Substitutions in a minibinder against a Clostridiaceae calcium-binding protein

The target is a calcium-binding protein from Clostridiaceae, or possibly one domain of it.

Target sequence: MQWDIECKQDERIYNVIKDVEDSDYMGVMNEWGAYLNKNMKFPFEAIVAENEVYYPIEYGDILKVIRISMIDDLHGVIVDVQKGKHNCTIELCQLETNGENKQLLDDYNMWFSNM

Starting binder sequence: MTKEELTELALDYLGIDKSKIKSIDAEIEKEGETTIFTAYIVFDPNKLEADENNYSVFAQLKLDKDGNILNSKALPNRKR

Co-folded model of the target and the binder:
Amino acid sequence: MQWDIECKQDERIYNVIKDVEDSDYMGVMNEWGAYLNKNMKFPFEAIVAENEVYYPIEYGDILKVIRISMIDDLHGVIVDVQKGKHNCTIELCQLETNGENKQLLDDYNMWFSNM
Amino acid sequence: MTKEELTELALDYLGIDKSKIKSIDAEIEKEGETTIFTAYIVFDPNKLEADENNYSVFAQLKLDKDGNILNSKALPNRKR
Repeated sequence: MQWDIECKQDERIYNVIKDVEDSDYMGVMNEWGAYLNKNMKFPFEAIVAENEVYYPIEYGDILKVIRISMIDDLHGVIVDVQKGKHNCTIELCQLETNGENKQLLDDYNMWFSNM
Repeated sequence: MTKEELTELALDYLGIDKSKIKSIDAEIEKEGETTIFTAYIVFDPNKLEADENNYSVFAQLKLDKDGNILNSKALPNRKR
């Protein structure tokens, strides 16, 4: 399957996934995990932008993203986060950021939501 | 704590409505003085609200020797 390239974001996404077969979903996830782990600056501040979360995490929360914890073919990139004294693990796709990692996270979330 | 007691604690902590649950598969592990409770929770789709898209949840709690929650993980399955 092709990734339609209509803008620079599409080019960046394509460059991450191009060498993996579309049917190799875990392979594509591993490429995203490696790419994000190499290029993201940790820790960083993010906001919970999706409502499919569980206590202590709530929609609209501001979290400190500590590290990539694991990669899962069902949940994608999974991160360790802190909300005050709470230590949690959640899906990266639940988050948005306005800091240094914005483009990286926007690109991942665009791909993850349209795959 | 028994598996049943840990299950109830986990559901209360995560805010999961027990009446919506179809099945739970839970395990207890010890790592030194830390208790690791893991549960795969499947919801009854007929009991979910229209805006609830999570049909199952993988949950994990790590507890200290006094029962305080050190870490929590709740990963929903949204494939529909």

All structures and outcomes here come from computational prediction, not measurement, and real binding may differ.

1. The first trial makes I16W/F43V/R78K in the starting binder, our initial baseline. Ile16 rests against target Tyr54, Phe43 grazes the same residue, and Arg78 forms salt bridges with target Glu52 and Glu91. The result is a large predicted loss, so the substitutions are dropped. The variant has no reliable placement on the target. A bulky tryptophan may crowd Tyr54, or the smaller valine may leave a gap in the binder, but their effects cannot be separated.

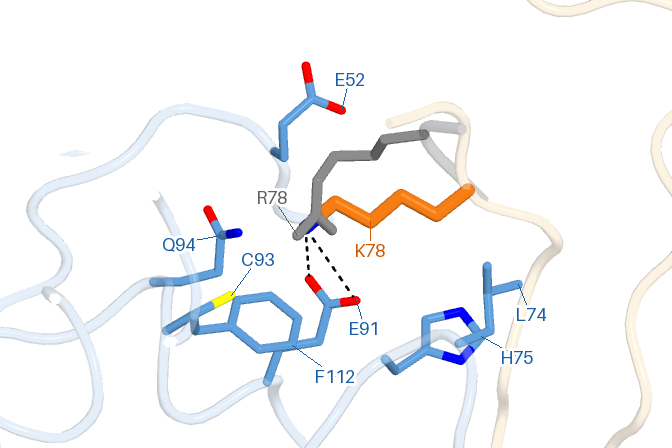
R78K near target Glu52 and Glu91, with the old side chain in gray, the new one in orange and target residues in blue. Each close-up shows one of several predicted models, with close polar atoms joined by dashes; the description keeps to bonds found in a majority of the models.

2. N53W/P76L/R78H alters three residues that make polar contacts. Asn53 hydrogen-bonds to target Glu52, Pro76 lies against target Glu91 while its backbone bonds to target His75, and Arg78 pairs with both glutamates. This variant is expected to be a much weaker binder and is set aside. With its bound position uncertain, there are no new contacts to show which substitution is responsible.

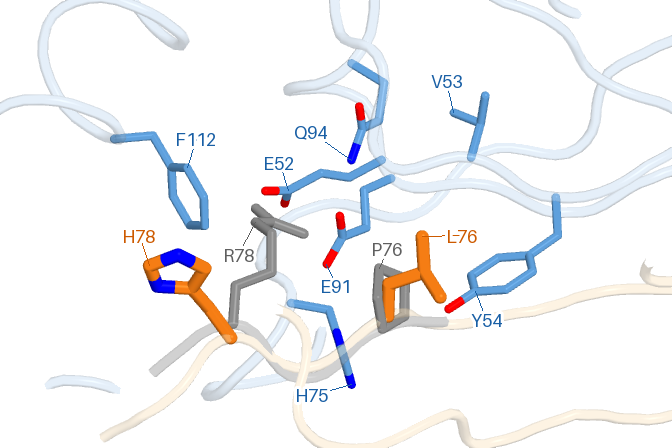
R78H and P76L, overlaid on the baseline pose, near target Glu52, His75 and Glu91.

3. L75Q/P76T/R78G falls entirely within the binder's fourth strand. Leu75 nestles against target His75, Ile78 and Ile90, Pro76 meets target His75 and Glu91, and Arg78 supplies the salt bridges. The predicted effect is strongly negative, and the baseline stays. No dependable complex emerges. Glutamine is a polar replacement for a residue that covers two isoleucines, and glycine may loosen the strand, so there is more than one plausible cause.

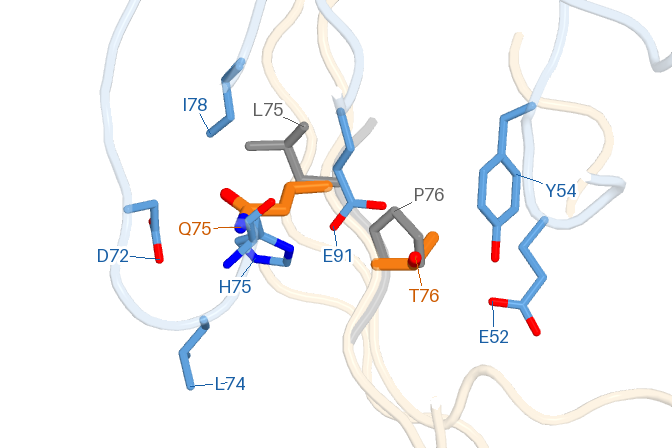
P76T and L75Q, overlaid on the baseline pose, near target His75, Ile78 and Glu91.

4. Next comes I16V/S72R/K79R. Ile16 contacts target Tyr54, Ser72 makes backbone-to-backbone hydrogen bonds with target Asn87 and Thr89, and Lys79 has no lasting partner. The set is expected to hurt badly and is not kept. The binder no longer settles in a clear position. Ser72 pairs with a target strand as in a beta sheet, and a long arginine might obstruct that close approach, though this trial does not isolate it.

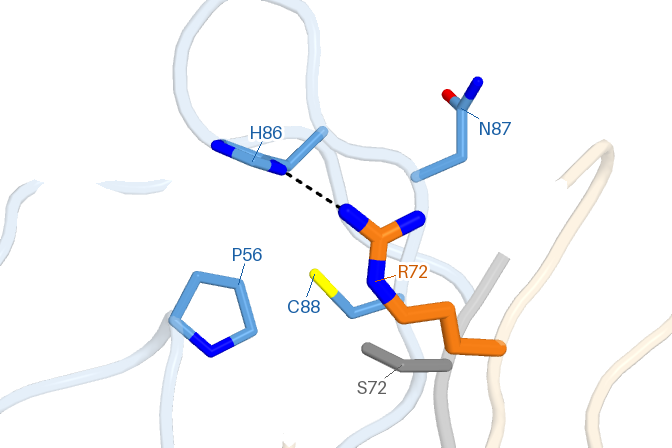
S72R beside target Pro56, His86, Asn87 and Cys88.

5. A74Q changes one fourth-strand residue, an alanine that sits against target Tyr54. A large predicted loss follows, so alanine stays. The variant yields no trustworthy bound structure, but this time the cause is a single substitution. Alanine's side chain is only a methyl group, and the space beside the tyrosine probably cannot accommodate a longer, polar glutamine.

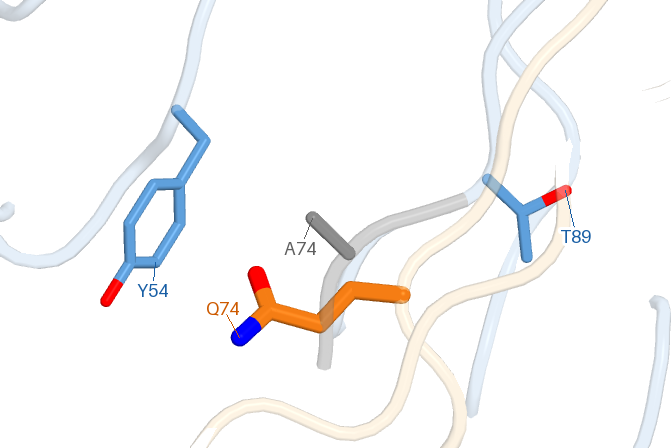
A74Q, overlaid on the baseline pose, with target Tyr54 and Thr89.

6. N77E puts a negative charge on the fourth strand, where Asn77 only brushes target His75. Predicted binding is essentially unchanged, and the baseline is retained. Glu77 now leans on target Leu74, a contact that apparently adds little. Touching a new residue does not necessarily improve an interface.

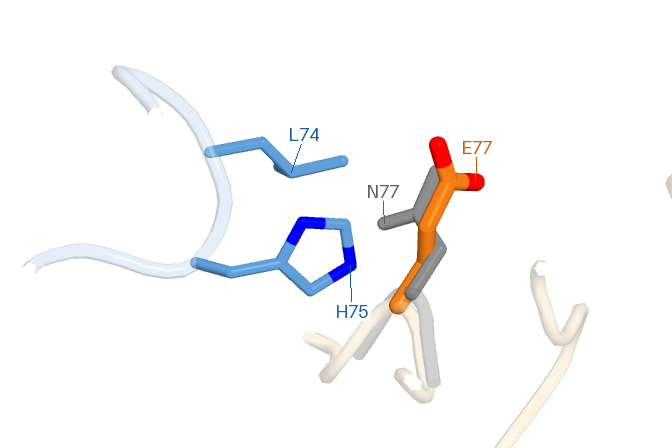
N77E next to target Leu74 and His75.

7. I16L/P76L/N77Y replaces the isoleucine on target Tyr54, the proline on target His75 and Glu91, and the asparagine that skims His75. The variant is expected to bind far more weakly and is discarded. Its placement is unresolved. Two larger side chains in a row may fit poorly near target His75, although neither is tested alone.

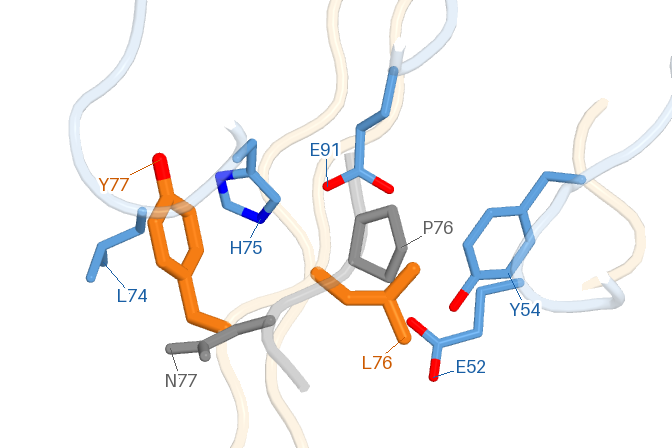
P76L and N77Y near target Leu74, His75 and Glu91.

8. Y13N/I16V/F43W changes residues facing a target loop. Tyr13, on the binder's first helix, lies against target Tyr55 and Pro56, while Ile16 and, marginally, Phe43 touch target Tyr54. The predicted loss is large, leaving the baseline in place. No convincing binding mode remains. Aromatic rings pack well against proline and other rings, so removing Tyr13 could be costly, but the other two substitutions may also disturb packing.

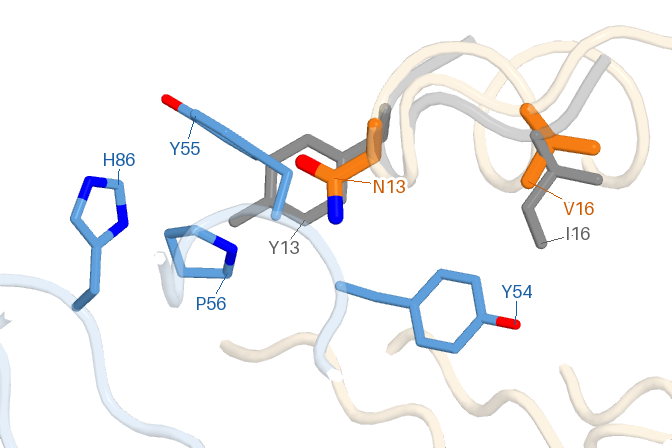
Y13N and I16V, overlaid on the baseline pose, with target Tyr54, Tyr55 and Pro56.

9. L14E/R78E/K79Q shifts the binder's charge. Leu14 lightly touches target Tyr54 and Tyr55, Arg78 pairs with target Glu52 and Glu91, and Lys79 makes no steady contact. Together they are expected to hurt greatly, and none is kept. The modelled complex is too uncertain to read. Glu78 would plausibly repel the target's glutamates, and Glu14 may put a charge where the helix needs a nonpolar residue.

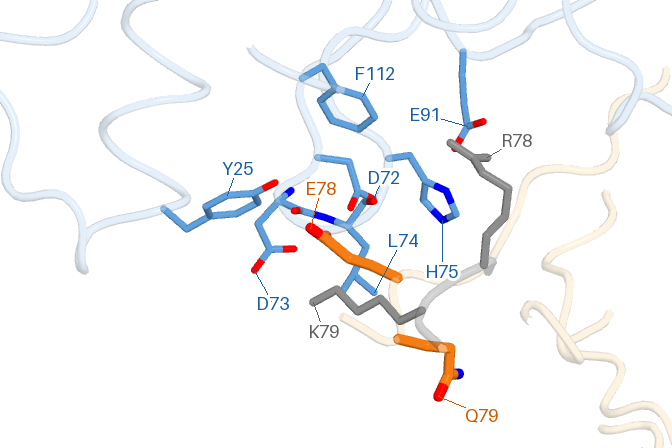
R78E and K79Q, overlaid on the baseline pose, near target Asp72, Asp73, His75 and Glu91.

10. S72H changes only the serine whose backbone pairs with target Asn87 and Thr89. The predicted effect is sharply negative, so serine remains. The binder loses its well-defined position. Histidine has the same backbone groups as serine, which suggests that its ring keeps the strands from meeting. A residue that binds through its backbone can still have strict side-chain requirements.

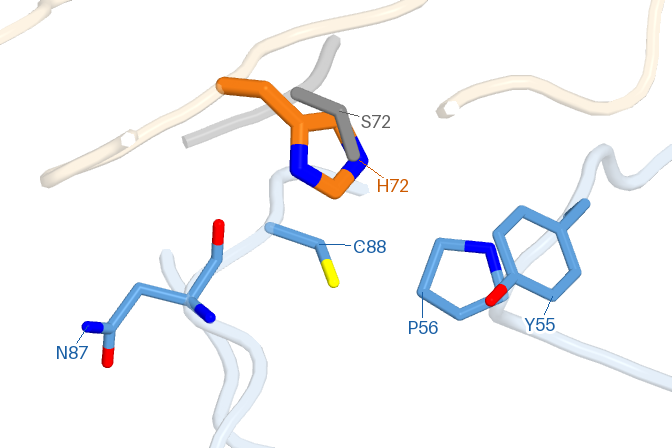
S72H among target Tyr55, Pro56, Asn87 and Cys88.

11. L14M/S72N/R78K makes fairly conservative changes to the leucine near target Tyr54 and Tyr55, the serine paired with target Asn87 and Thr89, and the salt-bridging arginine. The outcome is a large predicted loss, and the baseline holds. No reliable contacts can be assigned. Given trial 10, the larger side chain at binder position 72 is a reasonable but unproven suspect.

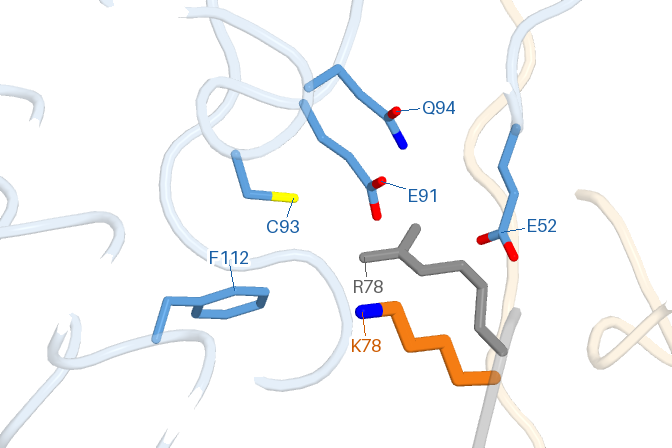
R78K, overlaid on the baseline pose, near target Glu52, Glu91 and Gln94.

12. R78H, now alone, replaces the arginine that bridges target Glu52 and Glu91. It is expected to make little difference, and Arg78 is kept. His78 hydrogen-bonds to both glutamates and rests against Glu91, apparently compensating for the salt bridges. This suggests that the loss in trial 2 involves N53W or P76L.

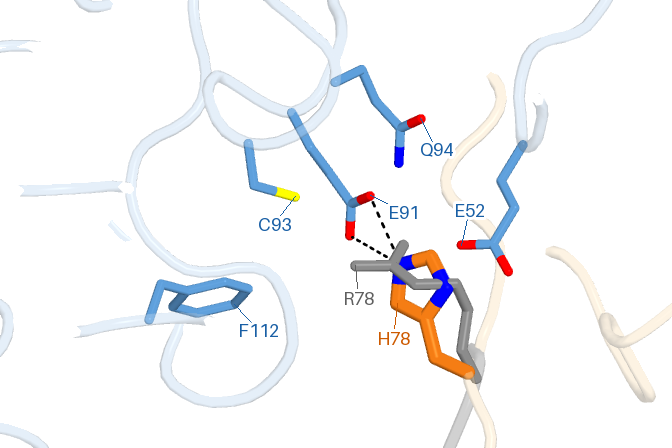
R78H with target Glu52, Glu91, Gln94 and Phe112.

13. N54V/P76Y/R78T involves a binder loop and the fourth strand. Asn54 touches target Glu52 and hydrogen-bonds to target Tyr54, Pro76 contacts target His75 and Glu91, and Arg78 reaches both glutamates. A much weaker binder is predicted, and the set is dropped. Its docking is uncertain. Valine has no side-chain group for hydrogen bonding, and tyrosine may be too large at position 76, but the blame cannot be divided.

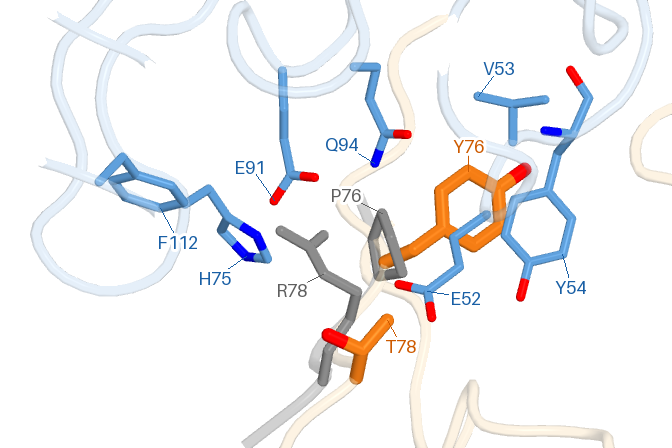
P76Y and R78T, overlaid on the baseline pose, near target Glu52, Tyr54 and Glu91.

14. Y13A/L14R/L75K replaces three hydrophobic side chains. Tyr13 covers target Tyr55 and Pro56, Leu14 just reaches target Tyr54 and Tyr55, and Leu75 sits on target His75, Ile78 and Ile90. The predicted loss is severe, so the baseline is unchanged. No credible bound arrangement is found. Removing a ring while placing charges on largely nonpolar surfaces probably undermines both patches.

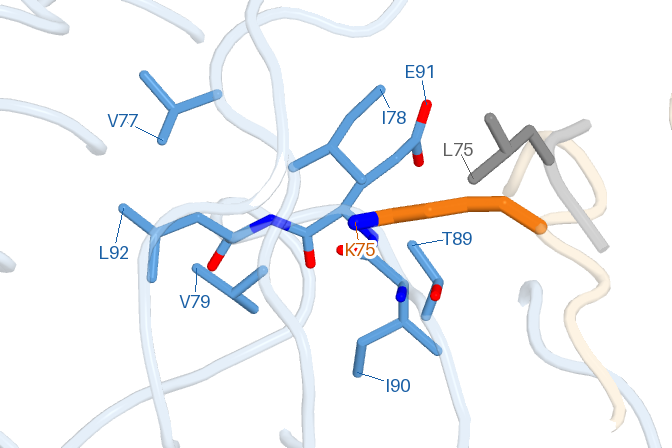
L75K, overlaid on the baseline pose, beside target Ile78, Thr89 and Ile90.

15. N54H/N71Q/R78K exchanges polar residues for other polar residues. Asn54 contacts target Glu52 and Tyr54, Asn71 lies against target Asn87 and bonds to its backbone, and Arg78 holds the salt bridges. The predicted effect is neutral, and the set is not adopted. His54 keeps a hydrogen bond to Tyr54, Gln71 stays on Asn87 and bonds to target Thr89, and binder Asn77 gains a bond to target His75. Lys78 hardly reaches Glu52, so the salt bridges seem either dispensable or offset by the new bonds.

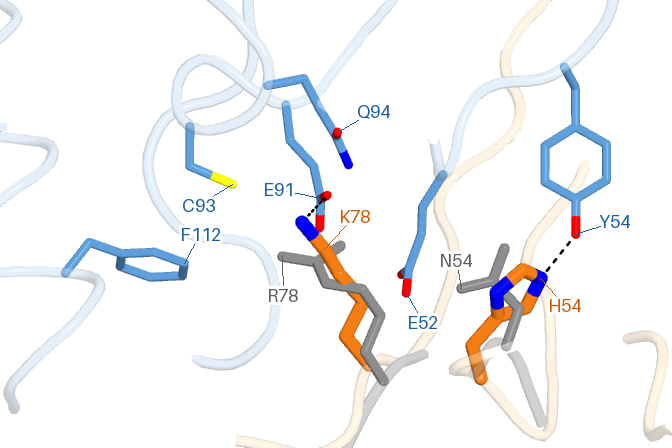
R78K and N54H near target Glu52, Tyr54 and Glu91.

16. V57L lengthens a third-strand side chain that touches target Tyr54. Neither a gain nor a loss is predicted, and valine stays. Leu57 meets the same tyrosine, so this position appears to have room for an extra carbon without profiting from it.

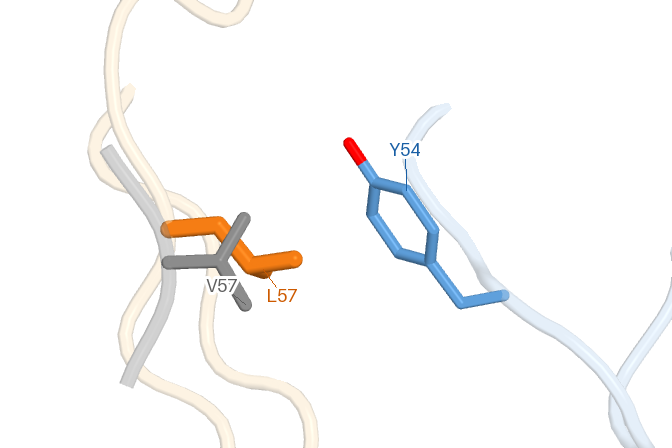
V57L against target Tyr54.

17. E4D/I16L/V57L combines a change at Glu4, which has no regular target contact, with changes to two residues on target Tyr54. The variant is expected to bind about as well as the baseline and is not carried forward. Asp4 finds no steady partner, and both leucines contact Tyr54. Similar aliphatic residues seem interchangeable here, which points to P76L or N77Y as the likelier trouble in trial 7.

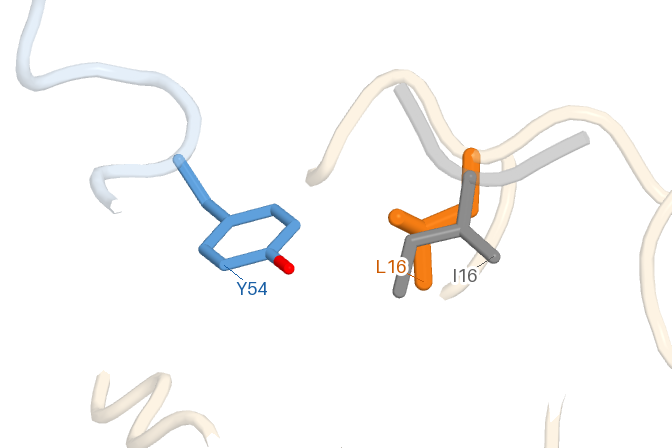
I16L beside target Tyr54.

18. N71H/P76A/N77D returns to the fourth strand. Asn71 bonds to the backbone of target Asn87, Pro76 contacts target His75 and Glu91, and Asn77 scarcely meets His75. The result is a large predicted gain, and this variant becomes the baseline. His71 lies against target Asn87 and Cys88 and hydrogen-bonds to target Thr89. The Ala76 backbone bonds to Glu91, while Asp77 touches target Leu74 and bonds to His75. Elsewhere, binder Leu14 settles onto target Tyr54 and pairs backbones with target Tyr55, and binder Asn53 gains a backbone hydrogen bond with target Glu52. Unlike proline, alanine has a backbone NH to donate, and it adds no bulk, which may let the strand seat more closely. No trial isolates any of the three substitutions, so the credit belongs to the set.

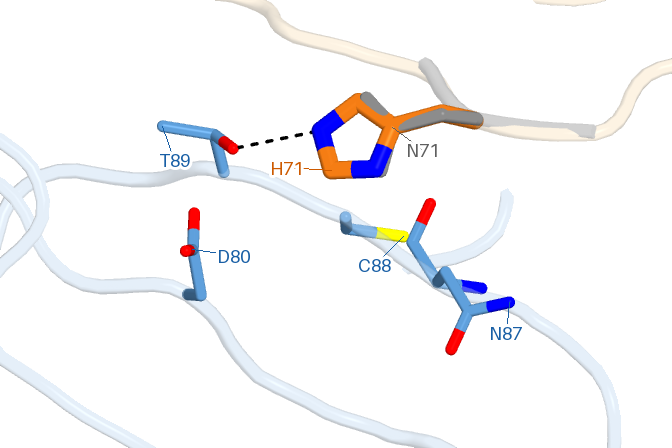
N71H with target Asp80, Asn87, Cys88 and Thr89.

19. K73M, made on the new baseline, replaces a fourth-strand lysine lying against target Thr89. It is expected to help and is kept. Met73 retains that contact and adds one with target Met70. Methionine is long and flexible like lysine but uncharged, which probably suits this nonpolar neighbor better.

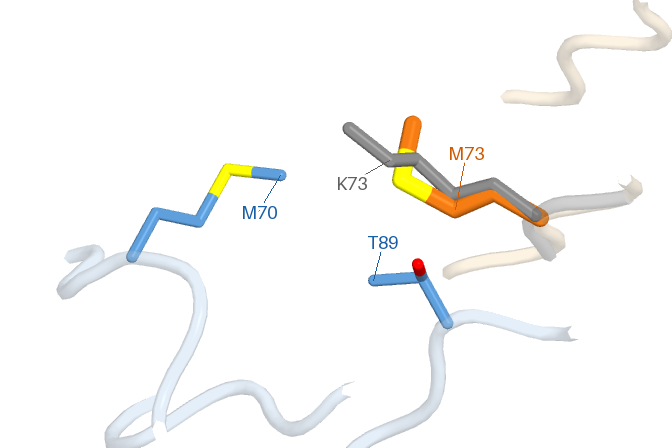
K73M next to target Met70 and Thr89.

The best design overall carries N71H/K73M/P76A/N77D. It is expected to be a much stronger binder than the starting design, and its interface is predicted with confidence.

Final binder sequence: MTKEELTELALDYLGIDKSKIKSIDAEIEKEGETTIFTAYIVFDPNKLEADENNYSVFAQLKLDKDGNILHSMALADRKR

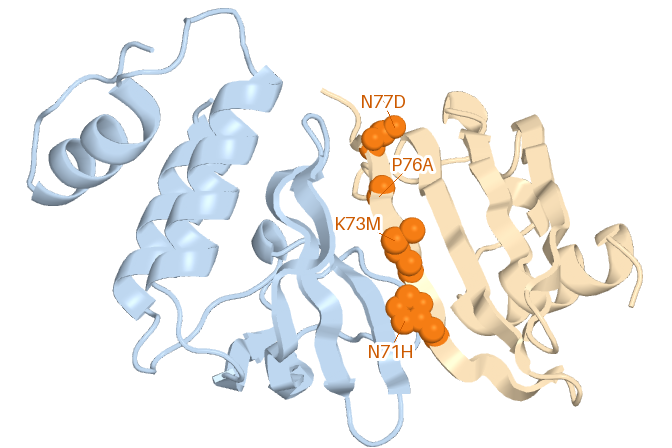
The final complex, with the target in pale blue, the binder in pale orange and the side chains of N71H/K73M/P76A/N77D as orange spheres.

The predictions favor a binder whose fourth strand runs closely along the target from Asn87 to Glu91. On that binder strand they favor small residues at Ser72, Ala74 and Ala76, with nonpolar side chains between them: Met73 for target Met70, and Leu75 for target His75 and Ile78. At either end, binder His71 and Asp77 hydrogen-bond to target Thr89 and His75, although their benefit is seen only together with Ala76.

The other anchor is the target loop from Glu52 to Pro56. Here the favored binder keeps aromatic Tyr13 on target Tyr55 and Pro56, surrounds target Tyr54 with aliphatic residues at 14, 16 and 57, and offers hydrogen bonds from 53 and 54. Binder position 78 faces acidic residues and accepts histidine as well as arginine, which in the final design pairs with target Glu50.

The predictions argue most directly against enlarging binder Ser72 or Ala74. On the weaker evidence of combined substitutions, they also discourage bulk at 76, a negative charge at 78, loss of the ring at 13, and polar or charged replacements for Leu14 and Leu75.